The binder covers a mixed surface on a NUDIX domain-containing protein from Phycisphaerales. Several strands and their neighbouring loops present aromatic and aliphatic side chains, including a tryptophan just before a helix, with arginines and histidines among them. The binder is a helical miniprotein of 63 residues.

Target sequence: MTQDHDGYRTNPRGGPSVRTDIVDAYIFRRPRDASTARVIELLQLRRARAPLADTWQPIMGHIEKNETAHQTILREIGEEVGLQPTDPAFLGAWALEQVHPFYLAALDCIVMSPRFAIEVAHDWEPRLNAEHTAHRWIGAPLHAGLSALEFFLWPGQRGAVEELLSSIVPRDAPARAHLKLPDIP

Starting design: MEFKDPEEMDDEDVDALIRAAIAKGDLRALEVAPIAFDRMDFGIDSEEDKNAVLQELKDLLRQ

Predicted starting complex, target first:
Amino acid sequence: MTQDHDGYRTNPRGGPSVRTDIVDAYIFRRPRDASTARVIELLQLRRARAPLADTWQPIMGHIEKNETAHQTILREIGEEVGLQPTDPAFLGAWALEQVHPFYLAALDCIVMSPRFAIEVAHDWEPRLNAEHTAHRWIGAPLHAGLSALEFFLWPGQRGAVEELLSSIVPRDAPARAHLKLPDIP
Amino acid sequence: MEFKDPEEMDDEDVDALIRAAIAKGDLRALEVAPIAFDRMDFGIDSEEDKNAVLQELKDLLRQ
């Protein structure tokens, strides 16, 4: 009658657990010299430490005790890039619908990651902490002649960027207002 | 490329495993790879569970 994995909630009738404690955010801005190839720019941060030192990632974080995913991502953007929701440069946040579910057999769980889009002013630049050595802005839908998606490593990130481009960036997108979050949770 | 058993992997070994998954580009390996981060606490509470995830990634790279 002993549970071997105290940190996981299992279904009382059996079946896989669900894990939702990993979140990410896609900070974007609208450049003043936008074009059809570069409608927006997406922020990436360069990792300082192993594993995957020197690779480029969006903001990622873990939900802490008593936090919602929205609160988590607001905390993480403050910590990682110095952005507060009360800053004039903070223009809005949206909850993306793409959580990219997949079954992880090793742990008998379904992983789903809440994902967020955050708009910042055209001239905002991040102030990095020690976790990152540099930042860059990836043009979208194209960067250096390639799909912007080619600059994101993980399938869930690519799906989030696709949704951001179709549902958040066009100001008249049907779901845009529906996905909007309050500036302060 | 041969990888140690998960129990014997240090951070460099884990890094090499994850980079091999990126190079392979297989969807399944790319789904598991971010969970394999030891430093990224994806709610994995035990070393046994961390090693199981690393083993699954290893096995996916053999296919």

All the structures and outcomes here are computed from modelled interfaces, and none is measured. Each candidate makes one or more substitutions in the running best and is compared with it.

## Candidate 1: D15V, F42H and D45N

D15V, F42H and D45N together give a far worse predicted binder. In the starting design, binder D15 rests on target P51 and hydrogen-bonds to the backbone of L52. Binder F42 lies against target I22, while its backbone hydrogen-bonds to target R19. Binder D45, in a loop, has no steady partner.

The candidate has no reliable modelled pose, so its new contacts are unknown. Valine cannot make a side-chain hydrogen bond and histidine is more polar than phenylalanine, but the loss cannot be assigned to any one substitution.

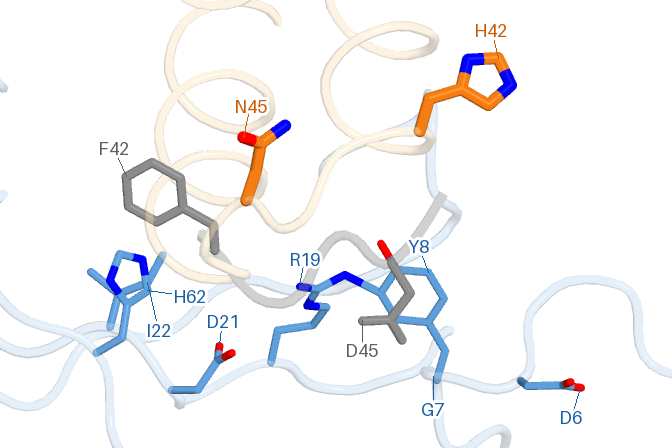
F42H and D45N overlaid on the starting pose near target R19, I22 and H62, with old side chains in gray, new ones in orange and target residues in blue. Only one of the repeated predictions is pictured each time, with dashes for its possible hydrogen bonds; only those that persist from model to model count as bonds in the text.

## Candidate 2: E56K

E56K probably binds far more loosely than the running best, going by the prediction. Binder E56, in helix 3, lies against target A105 and A106 and hydrogen-bonds to their backbone. With lysine, the model finds no convincing placement. A carboxylate can accept hydrogen bonds from backbone NH groups and lysine's amine cannot, so the substitution may remove an anchor on this loop.

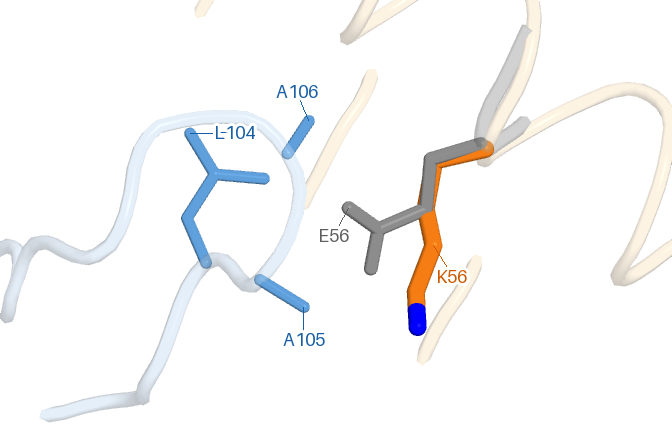
E56K overlaid on the starting pose beside target L104, A105 and A106.

## Candidate 3: D15I

With D15I, predicted target engagement is greatly reduced, and the pose becomes uncertain. This isolates a change at the helix 1 position that meets target P51 and L52. Isoleucine might seem suited to such nonpolar neighbours, but, like the earlier valine, it cannot reproduce aspartate's hydrogen bond to the L52 backbone. That bond plausibly matters more than extra hydrophobic surface.

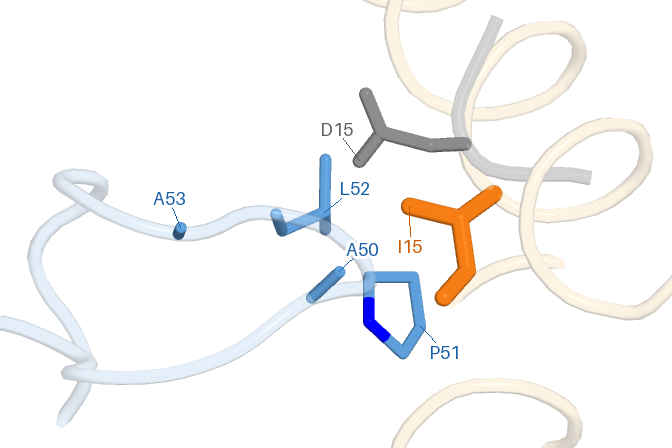
D15I overlaid on the starting pose beside target A50, P51, L52 and A53.

## Candidate 4: L27N, F37Y and F42E

As far as predicted binding goes, combining L27N, F37Y and F42E is strongly detrimental. All sit in helix 2, where L27 touches target P155, F37 nestles against target P51, L52 and W154, and F42 meets target I22. Each substitution adds polarity at a nonpolar contact, which could be costly. No trustworthy pose emerges to show which is responsible.

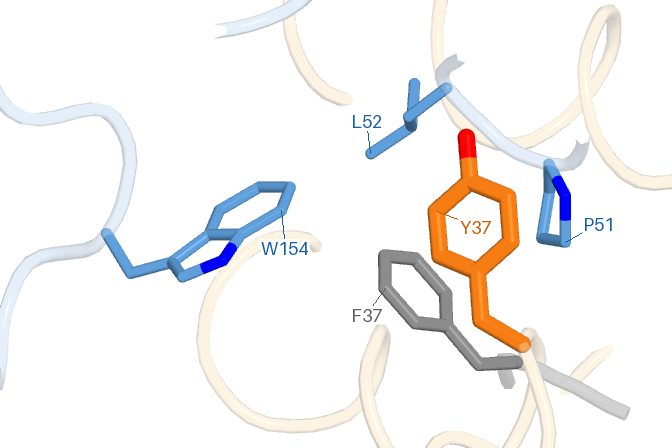
F37Y overlaid on the starting pose among target P51, L52 and W154.

## Candidate 5: A33F, D41T and E56I

A33F, D41T and E56I make the binder far inferior to the running best in predicted binding. Binder A33 sits against target W154, where a phenyl ring may not fit. Binder D41 hydrogen-bonds to target H62 through its backbone, which threonine could in principle still do. Isoleucine at 56 gives up the carboxylate facing target A105 and A106. The candidate does not dock convincingly, and these effects cannot be separated.

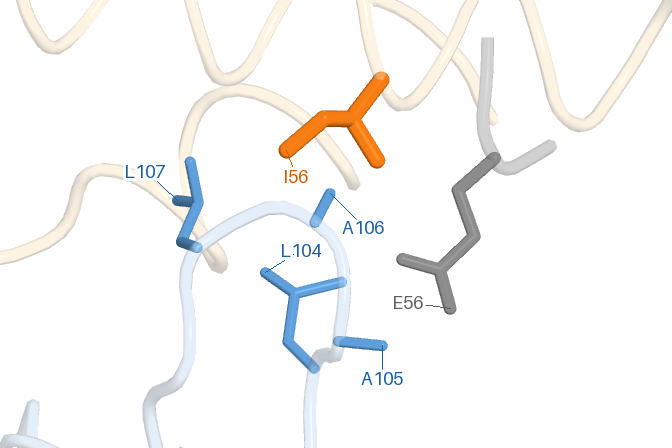
E56I overlaid on the starting pose beside target L104, A105, A106 and L107.

## Candidate 6: I35R

I35R yields a far worse binder in the model. Binder I35, in helix 2, leans on the ring of target F102, and the arginine version has no dependable pose. The likely difficulty is that a long, charged side chain would have to shed water to occupy a spot suited to a compact hydrocarbon.

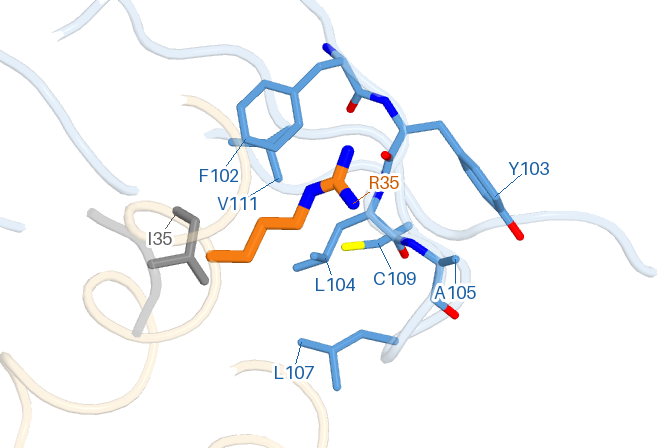
I35R overlaid on the starting pose near target F102, L104, L107 and V111.

## Candidate 7: L27F, E31W and E56M

The set L27F, E31W and E56M is predicted to bind far more loosely than the running best. Phenylalanine enlarges the binder's side chain beside target P155. Tryptophan replaces a glutamate that hydrogen-bonds to target H100 and touches F102, and methionine removes the acid facing target A105 and A106. Added bulk and lost hydrogen bonds are both plausible causes, but the pose is too uncertain to tell.

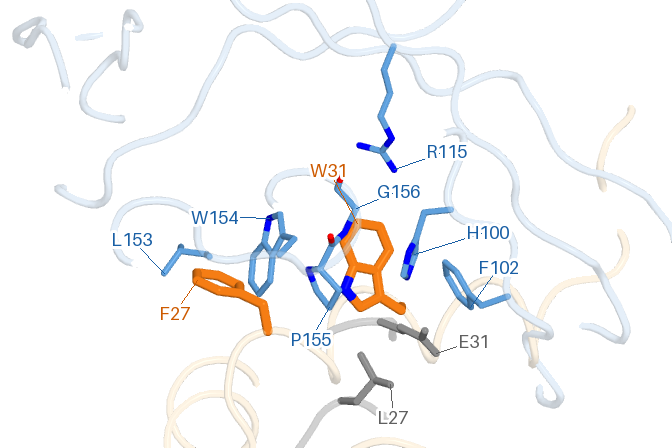
E31W and L27F overlaid on the starting pose near target H100, F102, W154 and P155.

## Candidate 8: A52R

A52R sharply reduces predicted engagement with the target. Binder A52, in helix 3, only grazes target A106, and with arginine the binder has no well-defined placement. So faint a contact does little to explain the result, though a large cation may be hard to accommodate beside this loop.

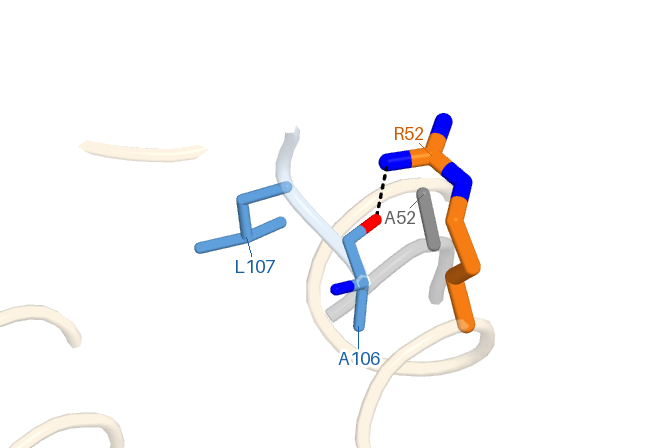
A52R beside target A106 and L107.

## Candidate 9: R39M

For predicted binding, R39M is beneficial. Binder R39, in helix 2, has no steady contact, whereas methionine reaches target L107. Nearby, binder D38 gains a salt bridge with target R19 and binder D41 settles against target P51, although binder E31 loses its hydrogen bond to target H100.

Methionine offers a flexible nonpolar partner for leucine, and removing a positive charge may also ease the approach to target R19. R39M is carried forward into the new running best.

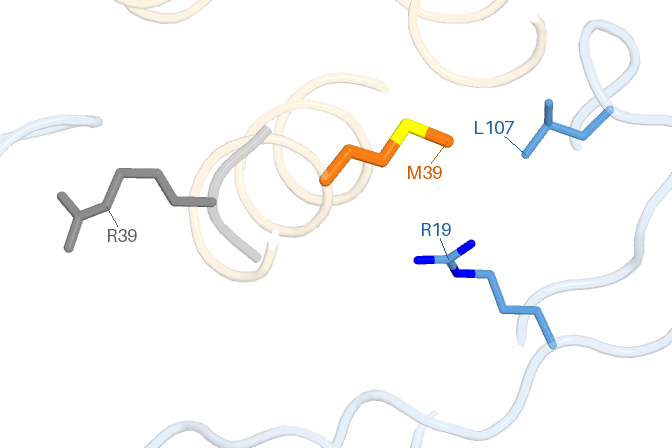
R39M near target R19 and L107, with the old binder overlaid on the new pose.

## Candidate 10: D49L

D49L leaves the binder far inferior to the running best in predicted binding. Aspartate and leucine at this helix 3 position both touch target L107, so the more hydrophobic residue gains no new partner. Meanwhile binder V32 loses target L104, and binder E56 loses both its packing and its hydrogen bond with target A106. Leucine may shift how the binder sits against this loop.

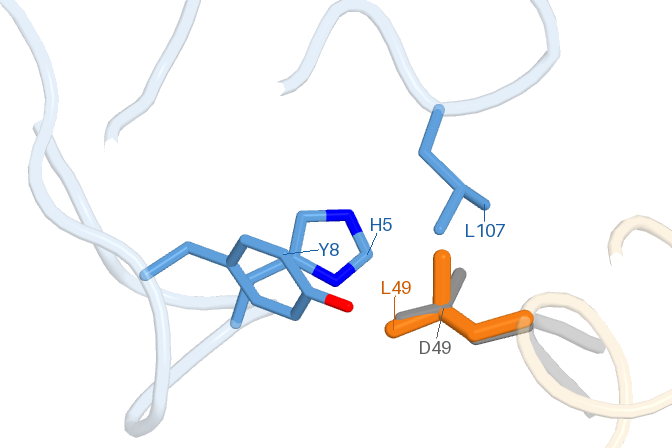
D49L near target H5, Y8 and L107.

## Candidate 11: P34W

P34W makes a better predicted binder. Proline, in the middle of helix 2, touches only target W154. Tryptophan keeps that partner and also reaches target I22, M60 and F102. Binder E31 recovers its hydrogen bond to target H100, and binder F37 gains contact with W154.

The broad indole ring appears to fill a hydrophobic hollow that proline leaves largely empty. Replacing proline also restores a backbone NH, which may steady the helix. P34W joins R39M in the running best.

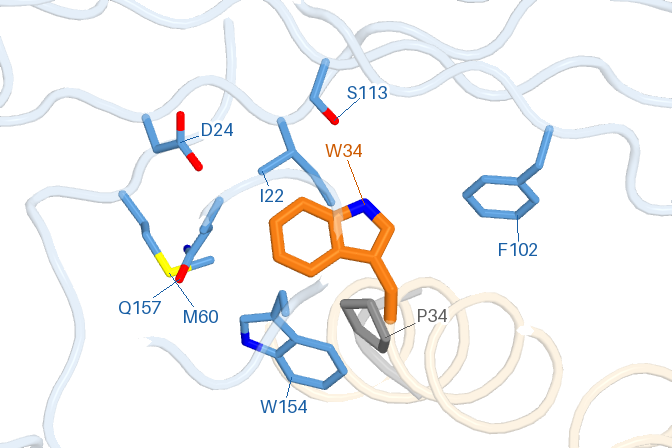
P34W among target I22, M60, F102 and W154.

## Candidate 12: L27E, E31D and M40F

L27E, E31D and M40F probably bind more tightly than the running best, according to the model. Binder E27 still lies against target P155, and F40 meets target P51 as methionine did. The shorter D31 keeps the hydrogen bond to target H100 and the contact with F102, and now packs against H100 too.

Elsewhere, binder F37 reaches target Q57, D38 rests on target H62, and E56 regains a hydrogen bond to the target A105 backbone. Binder R28 loses its bond to the backbone of target Y103. The pattern suggests a modest reseating, with no single substitution demonstrably responsible. All three are carried forward.

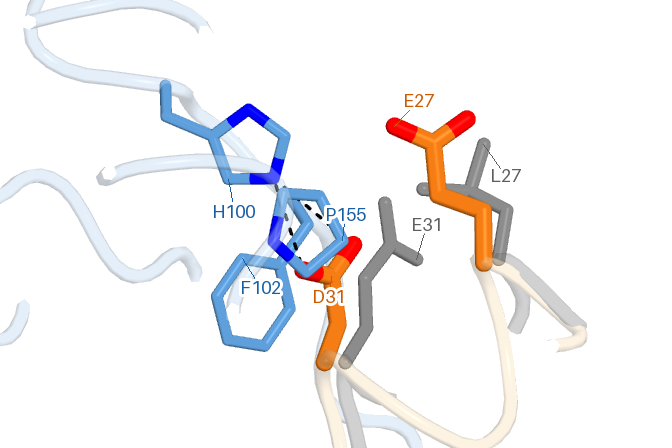
E31D and L27E near target H100, F102 and P155.

## Candidate 13: D38S

With D38S, predicted engagement is comparable to the running best. Binder D38 forms a salt bridge with target R19, hydrogen-bonds to H62 and packs against H62 and I22. Serine keeps only the I22 contact.

Binder I35 trades target F102 for target R19, and D41 loses target P51, while F42 gains target M60 and R28 regains the target Y103 backbone. These adjustments may offset the lost polar interactions. The running best keeps D38.

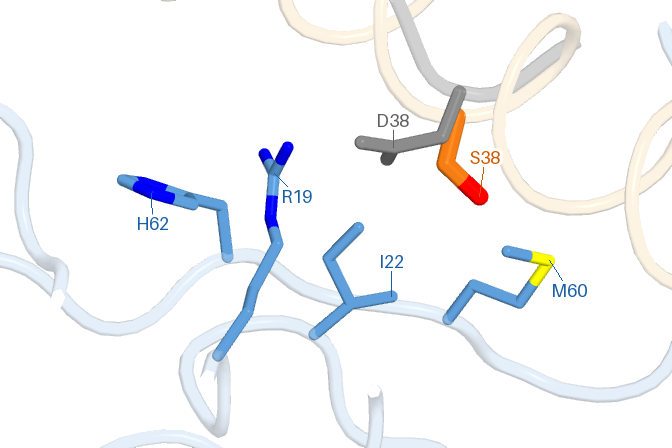
D38S near target R19, I22, M60 and H62.

## Candidate 14: F42L

F42L is about neutral for predicted binding. In the running best, binder F42 rests on target H62, and leucine does the same. Binder R28 picks up its hydrogen bond to the target Y103 backbone and A52 packs against target A106, with no clear benefit. An aromatic ring seems unnecessary here, but the running best stays unchanged.

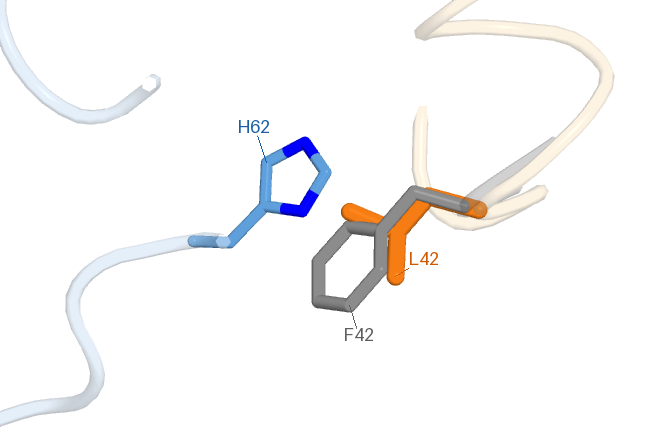
F42L beside target H62.

## Candidate 15: D41F

In terms of predicted binding, D41F is inferior to the running best. Binder D41 by now forms salt bridges with target R47 and R49 and touches P51. Phenylalanine packs against R47 and P51 but cannot pair with either charge, which probably explains much of the loss.

Binder D38 also ends up near the like charge of target D21, and packing on target H100, L104 and Q57 slips. New hydrogen bonds from binder R28 to target Y103 and from W34 to target S113 apparently do not compensate.

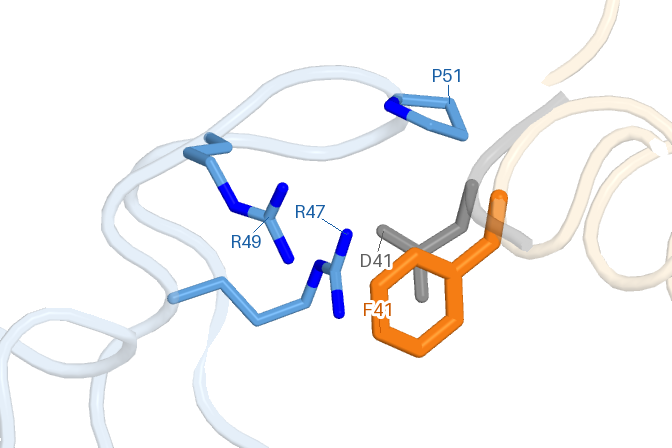
D41F beside target R47, R49 and P51.

## Candidate 16: I18M, I22P and E56A

I18M, I22P and E56A produce a worse predicted binder. In helix 1, methionine at 18 keeps target L52 and adds P51. Proline at binder position 22 keeps target L153 but loses L52 and W154, and may distort the helix. Alanine at 56 merely brushes target A106, without glutamate's backbone hydrogen bonds. Binder V32 and F40 also lose target L104 and P51, respectively. The proline and alanine are plausible culprits, though neither is tested alone.

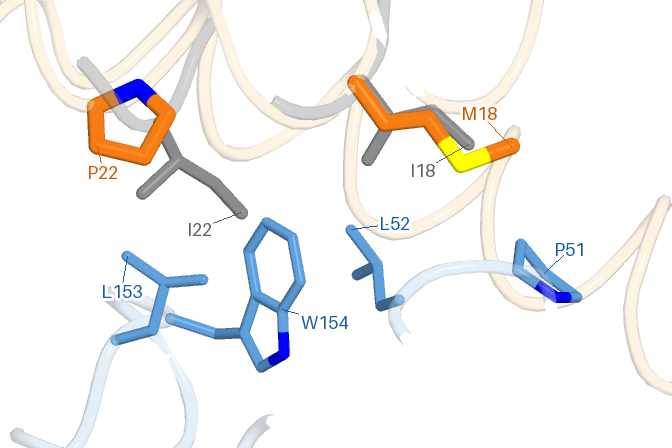
I18M and I22P near target P51, L52, L153 and W154.

## What this target wants

The overall best is candidate 12, carrying L27E, E31D, P34W, R39M and M40F, all in helix 2. Its modelled interface is confident, and its predicted binding is far better than the starting design's.

Final design: MEFKDPEEMDDEDVDALIRAAIAKGDERALDVAWIAFDMFDFGIDSEEDKNAVLQELKDLLRQ

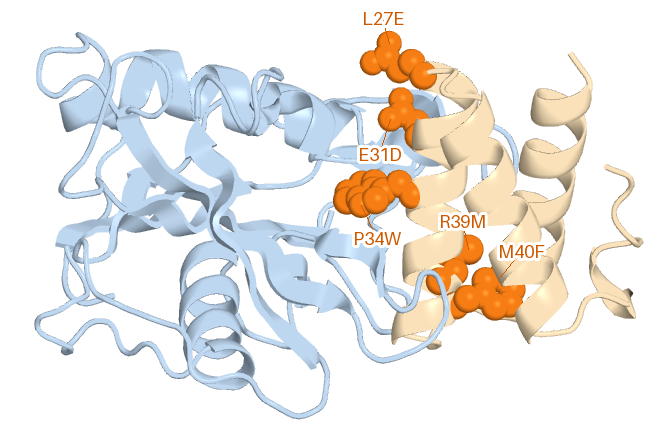
The whole final complex, with the target in pale blue, the binder in pale orange and side chains that differ from the start as orange spheres.

The predictions favor a hydrophobic centre on helix 2. Tryptophan at binder position 34 spans target I22, M60, F102 and W154, flanked by binder I35 on target F102, L104 and V111 and binder F37 around target P51, L52 and W154. Binder I18 and I22 extend the nonpolar cover over target L52. Methionine is preferred to arginine at binder position 39, although its L107 contact does not persist in the final model.

Around that centre, the predictions favor acids: binder D15 at the target L52 backbone, E56 at the A105 and A106 backbone, and D41 between target R47 and R49. Binder D49 is also worth keeping, and D31 at target H100 is supported as part of a combination. There is more freedom at binder positions 38 and 42, which tolerate serine and leucine, respectively.

The changes to avoid, on these predictions, are hydrophobic replacements for binder D15, D41 or D49, and positive charges at binder positions 35, 52 or 56.